Engineer: How does a binder satisfy the backbone hydrogen bonds of an exposed strand while covering the greasy side chains around it? That is the problem posed by this type I restriction endonuclease HsdR protein from Gammaproteobacteria, which contains a second RecA-like helicase domain.

The target is: MENSQQTINTKAEIMLEHFIPSVVNAKKLHGKAKGMVITQNIETAIRYYQAITRLLEAQGKPFKAVVAFSGDKTVDGIEYTEAGINGFPETKTRDKFNTDEYRLLIVPNKYLTGFDQPKLAAMYVDKKLQGVMAV

The starting 74-residue minibinder is: MKFRVEFEENLRAKIYSEDGKLAAKIRIEINGDIIALALDPDEEFVENNPEEKLKELVKIGIEIFSEVIKELNQ

The two are predicted to dock like this:
Amino acid sequence: MENSQQTINTKAEIMLEHFIPSVVNAKKLHGKAKGMVITQNIETAIRYYQAITRLLEAQGKPFKAVVAFSGDKTVDGIEYTEAGINGFPETKTRDKFNTDEYRLLIVPNKYLTGFDQPKLAAMYVDKKLQGVMAV
Amino acid sequence: MKFRVEFEENLRAKIYSEDGKLAAKIRIEINGDIIALALDPDEEFVENNPEEKLKELVKIGIEIFSEVIKELNQ
Repeated sequence: MENSQQTINTKAEIMLEHFIPSVVNAKKLHGKAKGMVITQNIETAIRYYQAITRLLEAQGKPFKAVVAFSGDKTVDGIEYTEAGINGFPETKTRDKFNTDEYRLLIVPNKYLTGFDQPKLAAMYVDKKLQGVMAV
Repeated sequence: MKFRVEFEENLRAKIYSEDGKLAAKIRIEINGDIIALALDPDEEFVENNPEEKLKELVKIGIEIFSEVIKELNQ
């Protein structure tokens, strides 16, 4: 039986299999192009961050991802905050994502509005929003 | 000085600069539960234009992505 984490692990693989060849290796926008992963909620954003980070580490960590959300969220009994996950204050997330070190931003759909990334070339949306009709 | 968007079949679009040159292509792919939206800036356009113009192009791409996501989530 699939569970939410195993399904997310598979989807994260598909997203990176698109992003790395078609954006990173293609050197779009002078090799500076970024991507976004749009998730249904904070829990899935955290699960995508964990899956994507593991996959990137297995590939020699060619770049990093950041996650953006407000407040704290408990997943599998562990409490997470954006700053705790990313390793810097929330006020720095936008600036860090603008650096060459970070190439993917993982964000729940409700935090997408108003986001502006001047080098965005790819977006990955998880269509299966967990029991909630999309806006 | 603005961009023109031409929507095509098979979830594709082209973005042209005001002078009629290709600035970017948009591709949308649906792979199971994942929608992948890509902006493919034209290499010649990227080489021949300043960063400010590239930021304008990306902003149009983001607007198209946002509209597509809204419609696919309806």

Analyst: All structures and outcomes here are computed predictions, not measurements. The binder's fourth strand pairs with target A121, M123 and V125, while its second helix lies across target P118, L120 and M123. Each mutant is compared with the template, the best design so far.

Engineer: What does D33E+V58N do?

Analyst: Predicted binding is much weaker. In the binder's loop, E33 keeps the salt bridge to target K11 but nears the target's acidic D126. Helical N58 hydrogen-bonds to the target backbone, yet puts an amide against nonpolar P118 and L120. The pose shifts, and either substitution could be responsible.

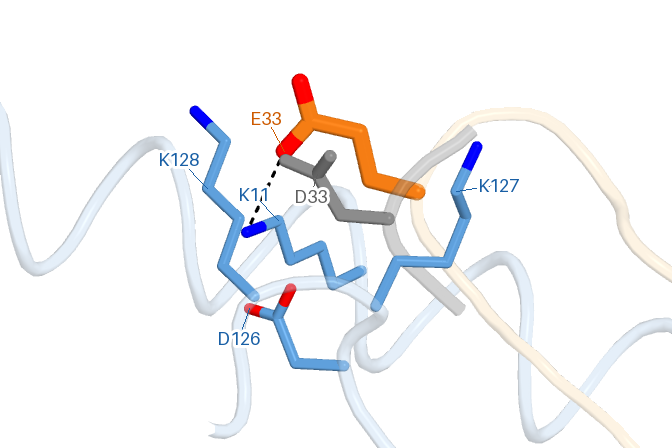
D33E, with the old side chain gray, the new one orange, and target K11, D126, K127 and K128 blue. These views use one predicted model apiece and draw its polar contacts as dashes; the text goes by what most predictions agree on, which may be fewer bonds.

Engineer: And L39I, in the pairing strand?

Analyst: It comes out ahead in the prediction and becomes the template. I39 retains pairing and packing with target A121, though a backbone bond to target K28 goes. The binder shifts, bringing its E51 and L54 against target P118. Isoleucine's beta-branching may suit the strand.

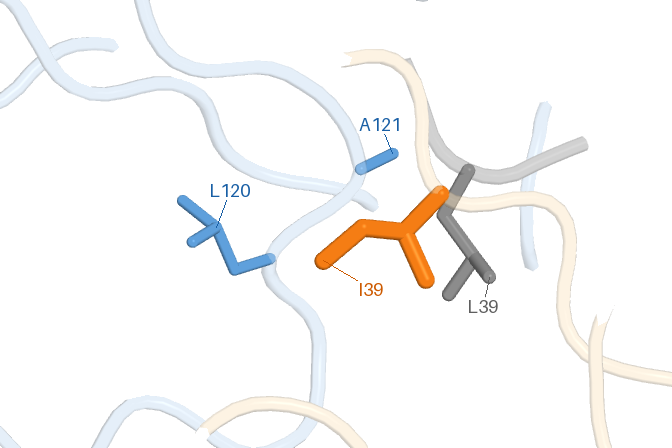
L39I beside target L120 and A121.

Engineer: What about D33I?

Analyst: The modelled interaction gets weaker. I33 still touches target K11 and bonds to the K127 backbone, but contacts with target L29 and V135 are lost elsewhere. A hydrocarbon may suit this lysine-flanked spot less than aspartate does.

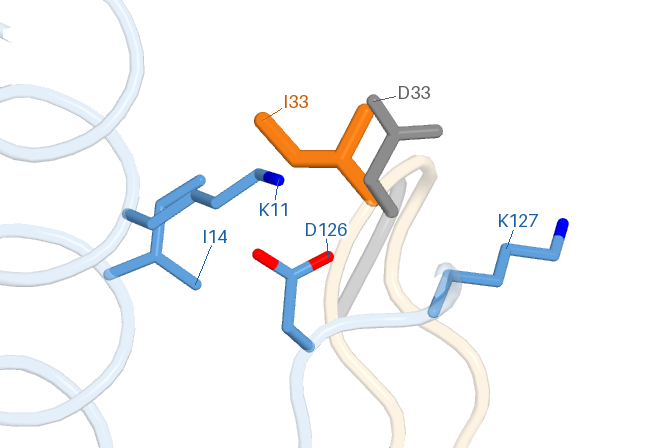
D33I among target K11, I14, D126 and K127.

Engineer: How does L54K fare, in the second helix?

Analyst: Predicted binding is about the same, so the template stays. Leucine rests on target P118 whereas lysine only grazes it, suggesting that this contact is dispensable.

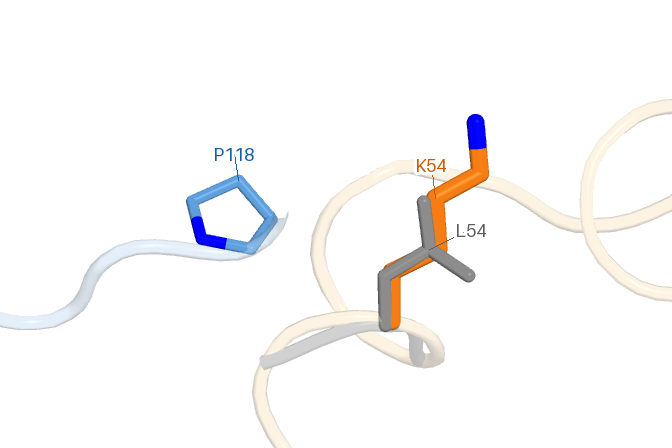
L54K next to target P118.

Engineer: And G32F+K55V?

Analyst: The prediction hardly moves. Loop residue 32 trades a backbone bond to target K127 for packing against K11 and I14, perhaps an even exchange. Helical V55 touches target D116 and P118, as the lysine does.

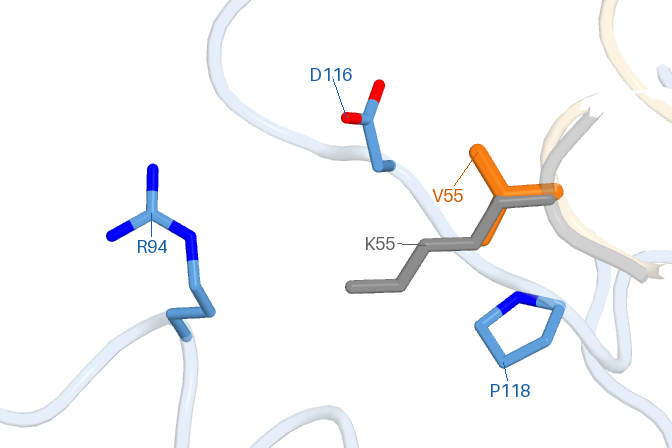
K55V with target R94, D116 and P118.

Engineer: What happens with I39M?

Analyst: It is predicted to destabilize the complex. Methionine keeps the backbone pairing with target A121 and regains the K28 bond, but stops packing against A121. The pose shifts, taking binder E51 and L54 off target P118. An unbranched, flexible chain may brace the strand less well.

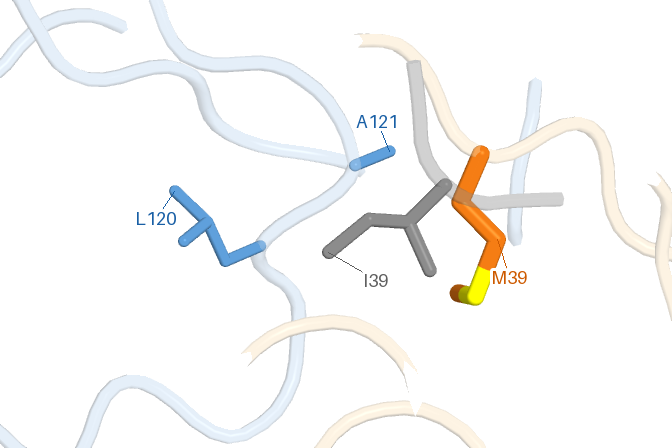
I39M near target L120 and A121.

Engineer: And K59H, on the second helix?

Analyst: It is level by the score. Contact with target V135 gives way to a hydrogen bond with target D116, with no evident net benefit.

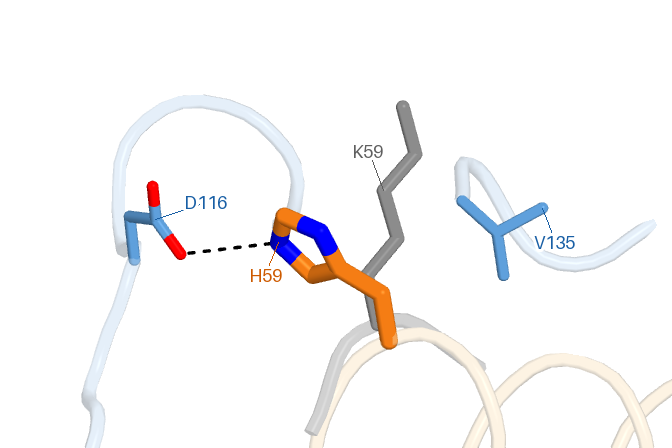
K59H with target D116 and V135.

Engineer: What comes of I39R+L54F?

Analyst: This mutant falls far behind in the prediction. R39 adds hydrogen bonds to the backbone of target P118 and L120, and F54 stays on P118, but binder I62 leaves L120. Confining a charge there may cost more than the bonds repay, though the substitutions are not separated.

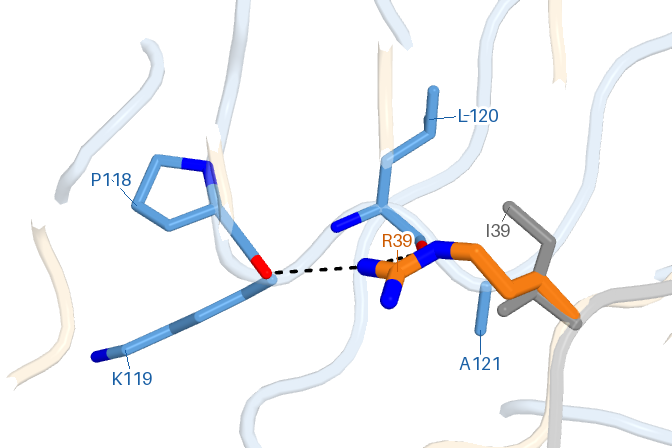
I39R alongside target P118, K119, L120 and A121.

Engineer: What about I34V, where the pairing strand begins?

Analyst: The modelled interaction is essentially unchanged. Valine reaches the same helical patch of target K11, I14 and M15, so a slightly smaller hydrophobe seems sufficient.

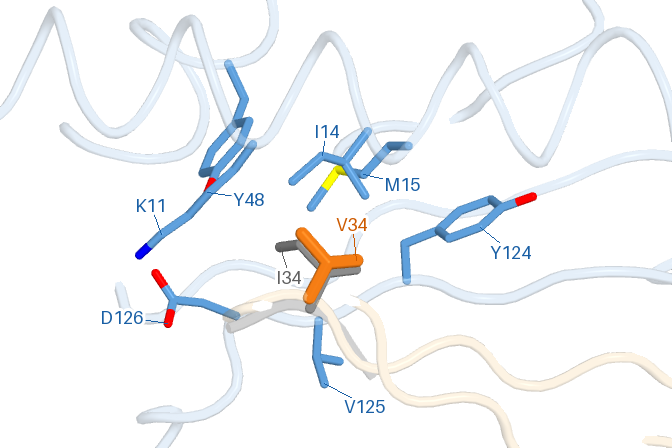
I34V with target residues including K11, I14 and M15.

Engineer: And F65Y+N73Y, late in the second helix?

Analyst: The pair is inferior by the score. Y65 keeps phenylalanine's contacts with target M123, V125 and M133, but binder S66 and I69 lose M133. Y73 touches target Q130, giving up asparagine's bonds to the K127 and L129 backbone. Those losses or a hydroxyl amid nonpolar residues could explain it.

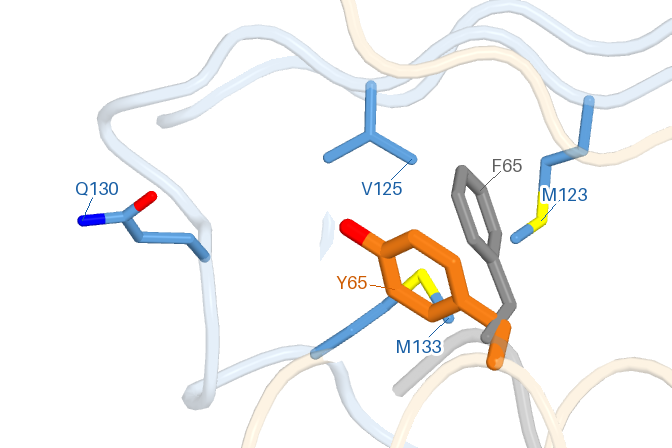
F65Y among target M123, V125, Q130 and M133.

Engineer: How does I30F+I39V compare?

Analyst: Predicted binding holds steady. F30, in the third strand, finds no lasting contact, while isoleucine only brushes target K127. V39 preserves pairing and packing with target A121, consistent with a preference for beta-branching.

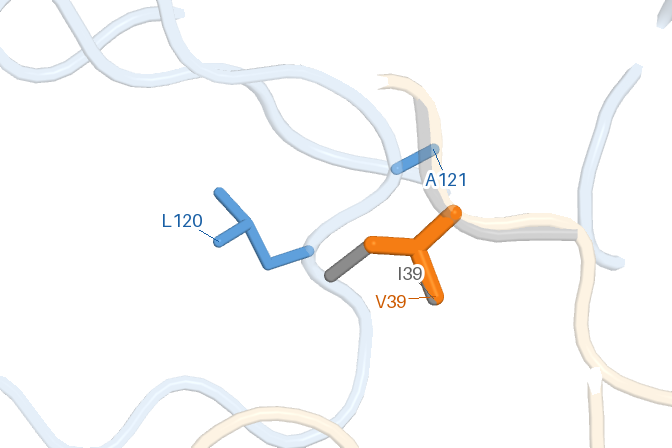
I39V beside target L120 and A121.

Engineer: What does P41Q+I69V do?

Analyst: It is predicted to stabilize the complex, and both substitutions join L39I in the template. At the pairing strand's end, Q41 keeps contact with target L29 and adds a hydrogen bond to the P118 backbone, which proline cannot donate. Helical V69 keeps target V125 but loses M133, while binder I35 gains packing against V125. Neither substitution can be credited alone.

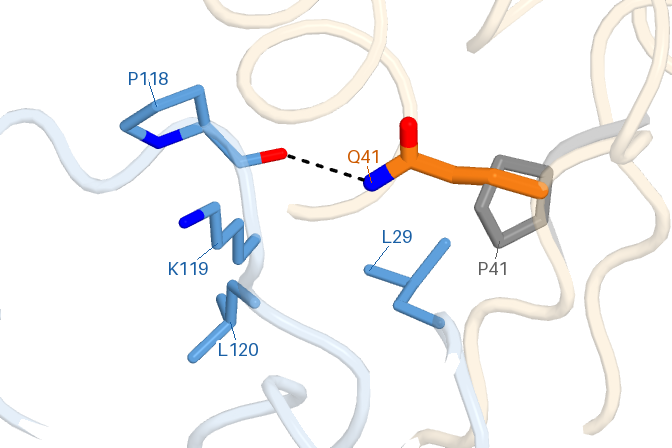
P41Q with target L29, P118, K119 and L120.

Engineer: And L37I+I39A, both in the pairing strand?

Analyst: The modelled interaction gets much weaker. Both positions keep their contacts with target M123 and A121, respectively, while binder Q41 switches its bond from target P118 to L120. The contacts do not explain so large a drop, though alanine presumably fills less space.

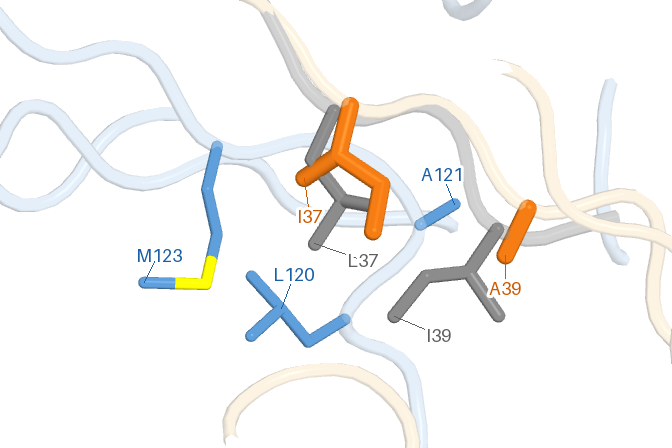
L37I+I39A against target L120, A121 and M123.

Engineer: What about I39L+Q41K?

Analyst: Predicted binding is weaker. L39 still pairs with target A121, and K41 bonds to the backbone of target P118 and L120 but leaves L29. Restoring leucine reverses an earlier gain, so lysine need not be at fault.

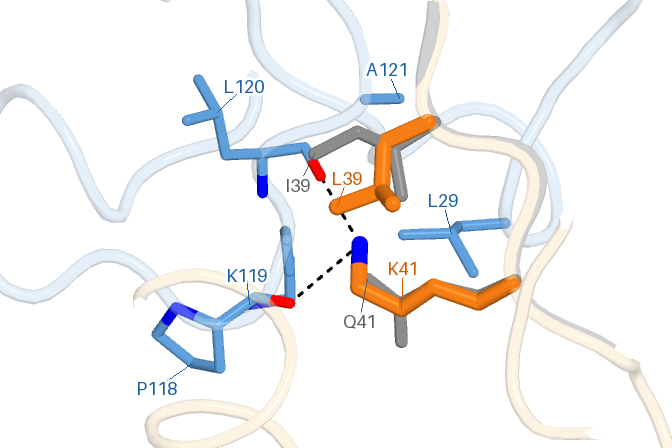
I39L+Q41K with target L29 and P118 through A121.

Engineer: How does I34D+L54M fare?

Analyst: By the score it is far inferior. D34 forms a salt bridge with target K11 but abandons I14 and M15 and approaches the negative D126. Binder D33 also loses its backbone pairing, while M54 stays on target P118. Charging a hydrophobic anchor is the likelier cause, though it is not isolated.

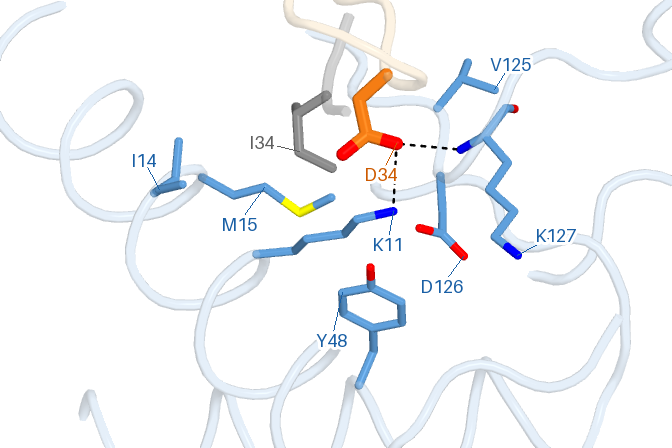
I34D with target residues including K11, I14, M15 and D126.

Engineer: And L37Y+I39W?

Analyst: They are predicted to destabilize the complex greatly. Both aromatics keep the strand pairing, and W39 adds contact with target L120, but the binder's second helix loses contacts with target P118, M133 and V135. The rings may be too bulky for strand and helix to seat together.

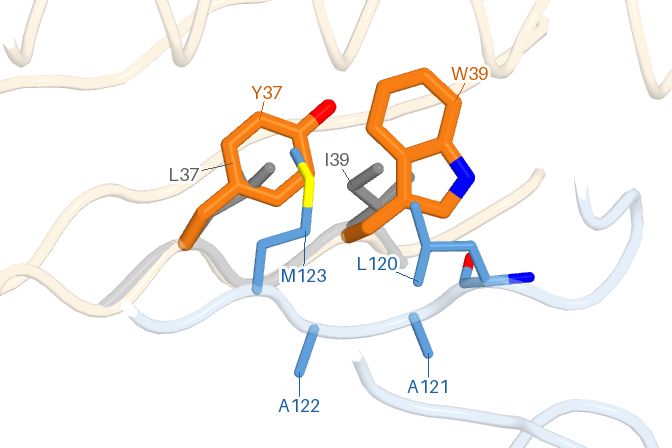
L37Y+I39W along target L120, A121, A122 and M123.

Engineer: What happens with A38I, in the same strand?

Analyst: The prediction is a tie. Isoleucine packs against target H18, which alanine scarcely reaches, but binder A36 loses that contact and binder I39 stops packing on target A121. Packing seems merely redistributed.

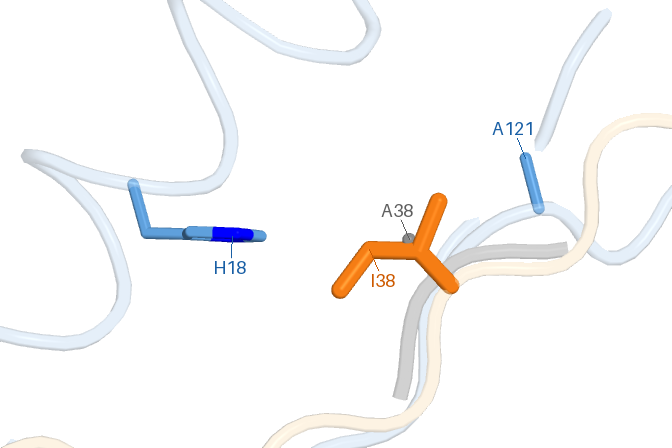
A38I near target H18 and A121.

Engineer: And I30V+E63K?

Analyst: Predicted binding changes little. Binder position 30 goes from marginal contact to none, and helical K63 touches target V135 as glutamate does, suggesting that the charge matters little there.

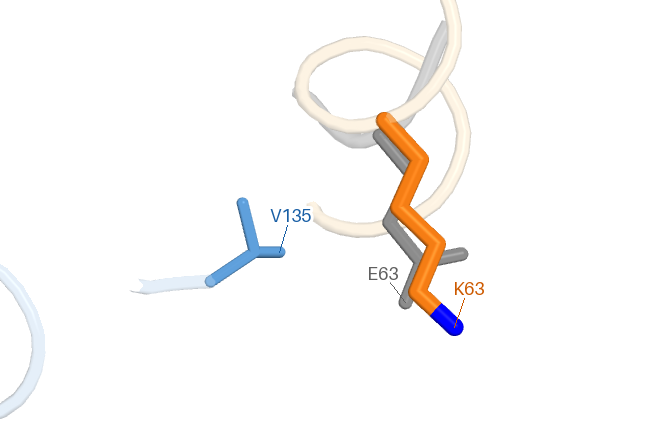
E63K beside target V135.

Engineer: Which design is best overall?

Analyst: The template carrying L39I+P41Q+I69V, with much stronger predicted binding than the start and a confidently modelled interface.

Its sequence is: MKFRVEFEENLRAKIYSEDGKLAAKIRIEINGDIIALAIDQDEEFVENNPEEKLKELVKIGIEIFSEVVKELNQ

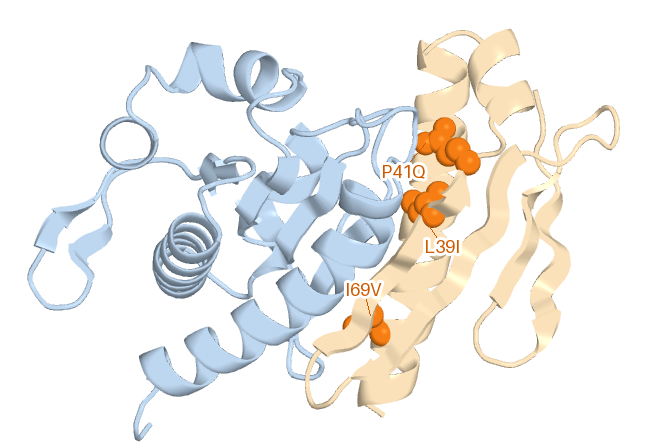
The final complex, with the target pale blue, the binder pale orange, and the L39I+P41Q+I69V side chains as orange spheres.

Engineer: What does this target want from a binder?

Analyst: The predictions favor backbone pairing from binder positions 33, 35, 37 and 39 to target K127, V125, M123 and A121. Along that stretch they prefer aspartate at 33 and isoleucine or valine at 34 and 39, with leucine retained at 37. Glutamine at 41, reaching the target backbone, is favored together with valine at 69. On the binder's helix, V58, I62 and F65 cover nonpolar surface and N73 bonds to backbone, while 54, 55, 59 and 63 tolerate some change.

The predictions disfavor leucine or methionine at 39. Paired substitutions also warn, less conclusively, against tiny, charged or aromatic residues there, an acid at 34 and a polar residue at 58. Extra hydrogen bonds or salt bridges do not appear to make up for disturbed hydrophobic packing.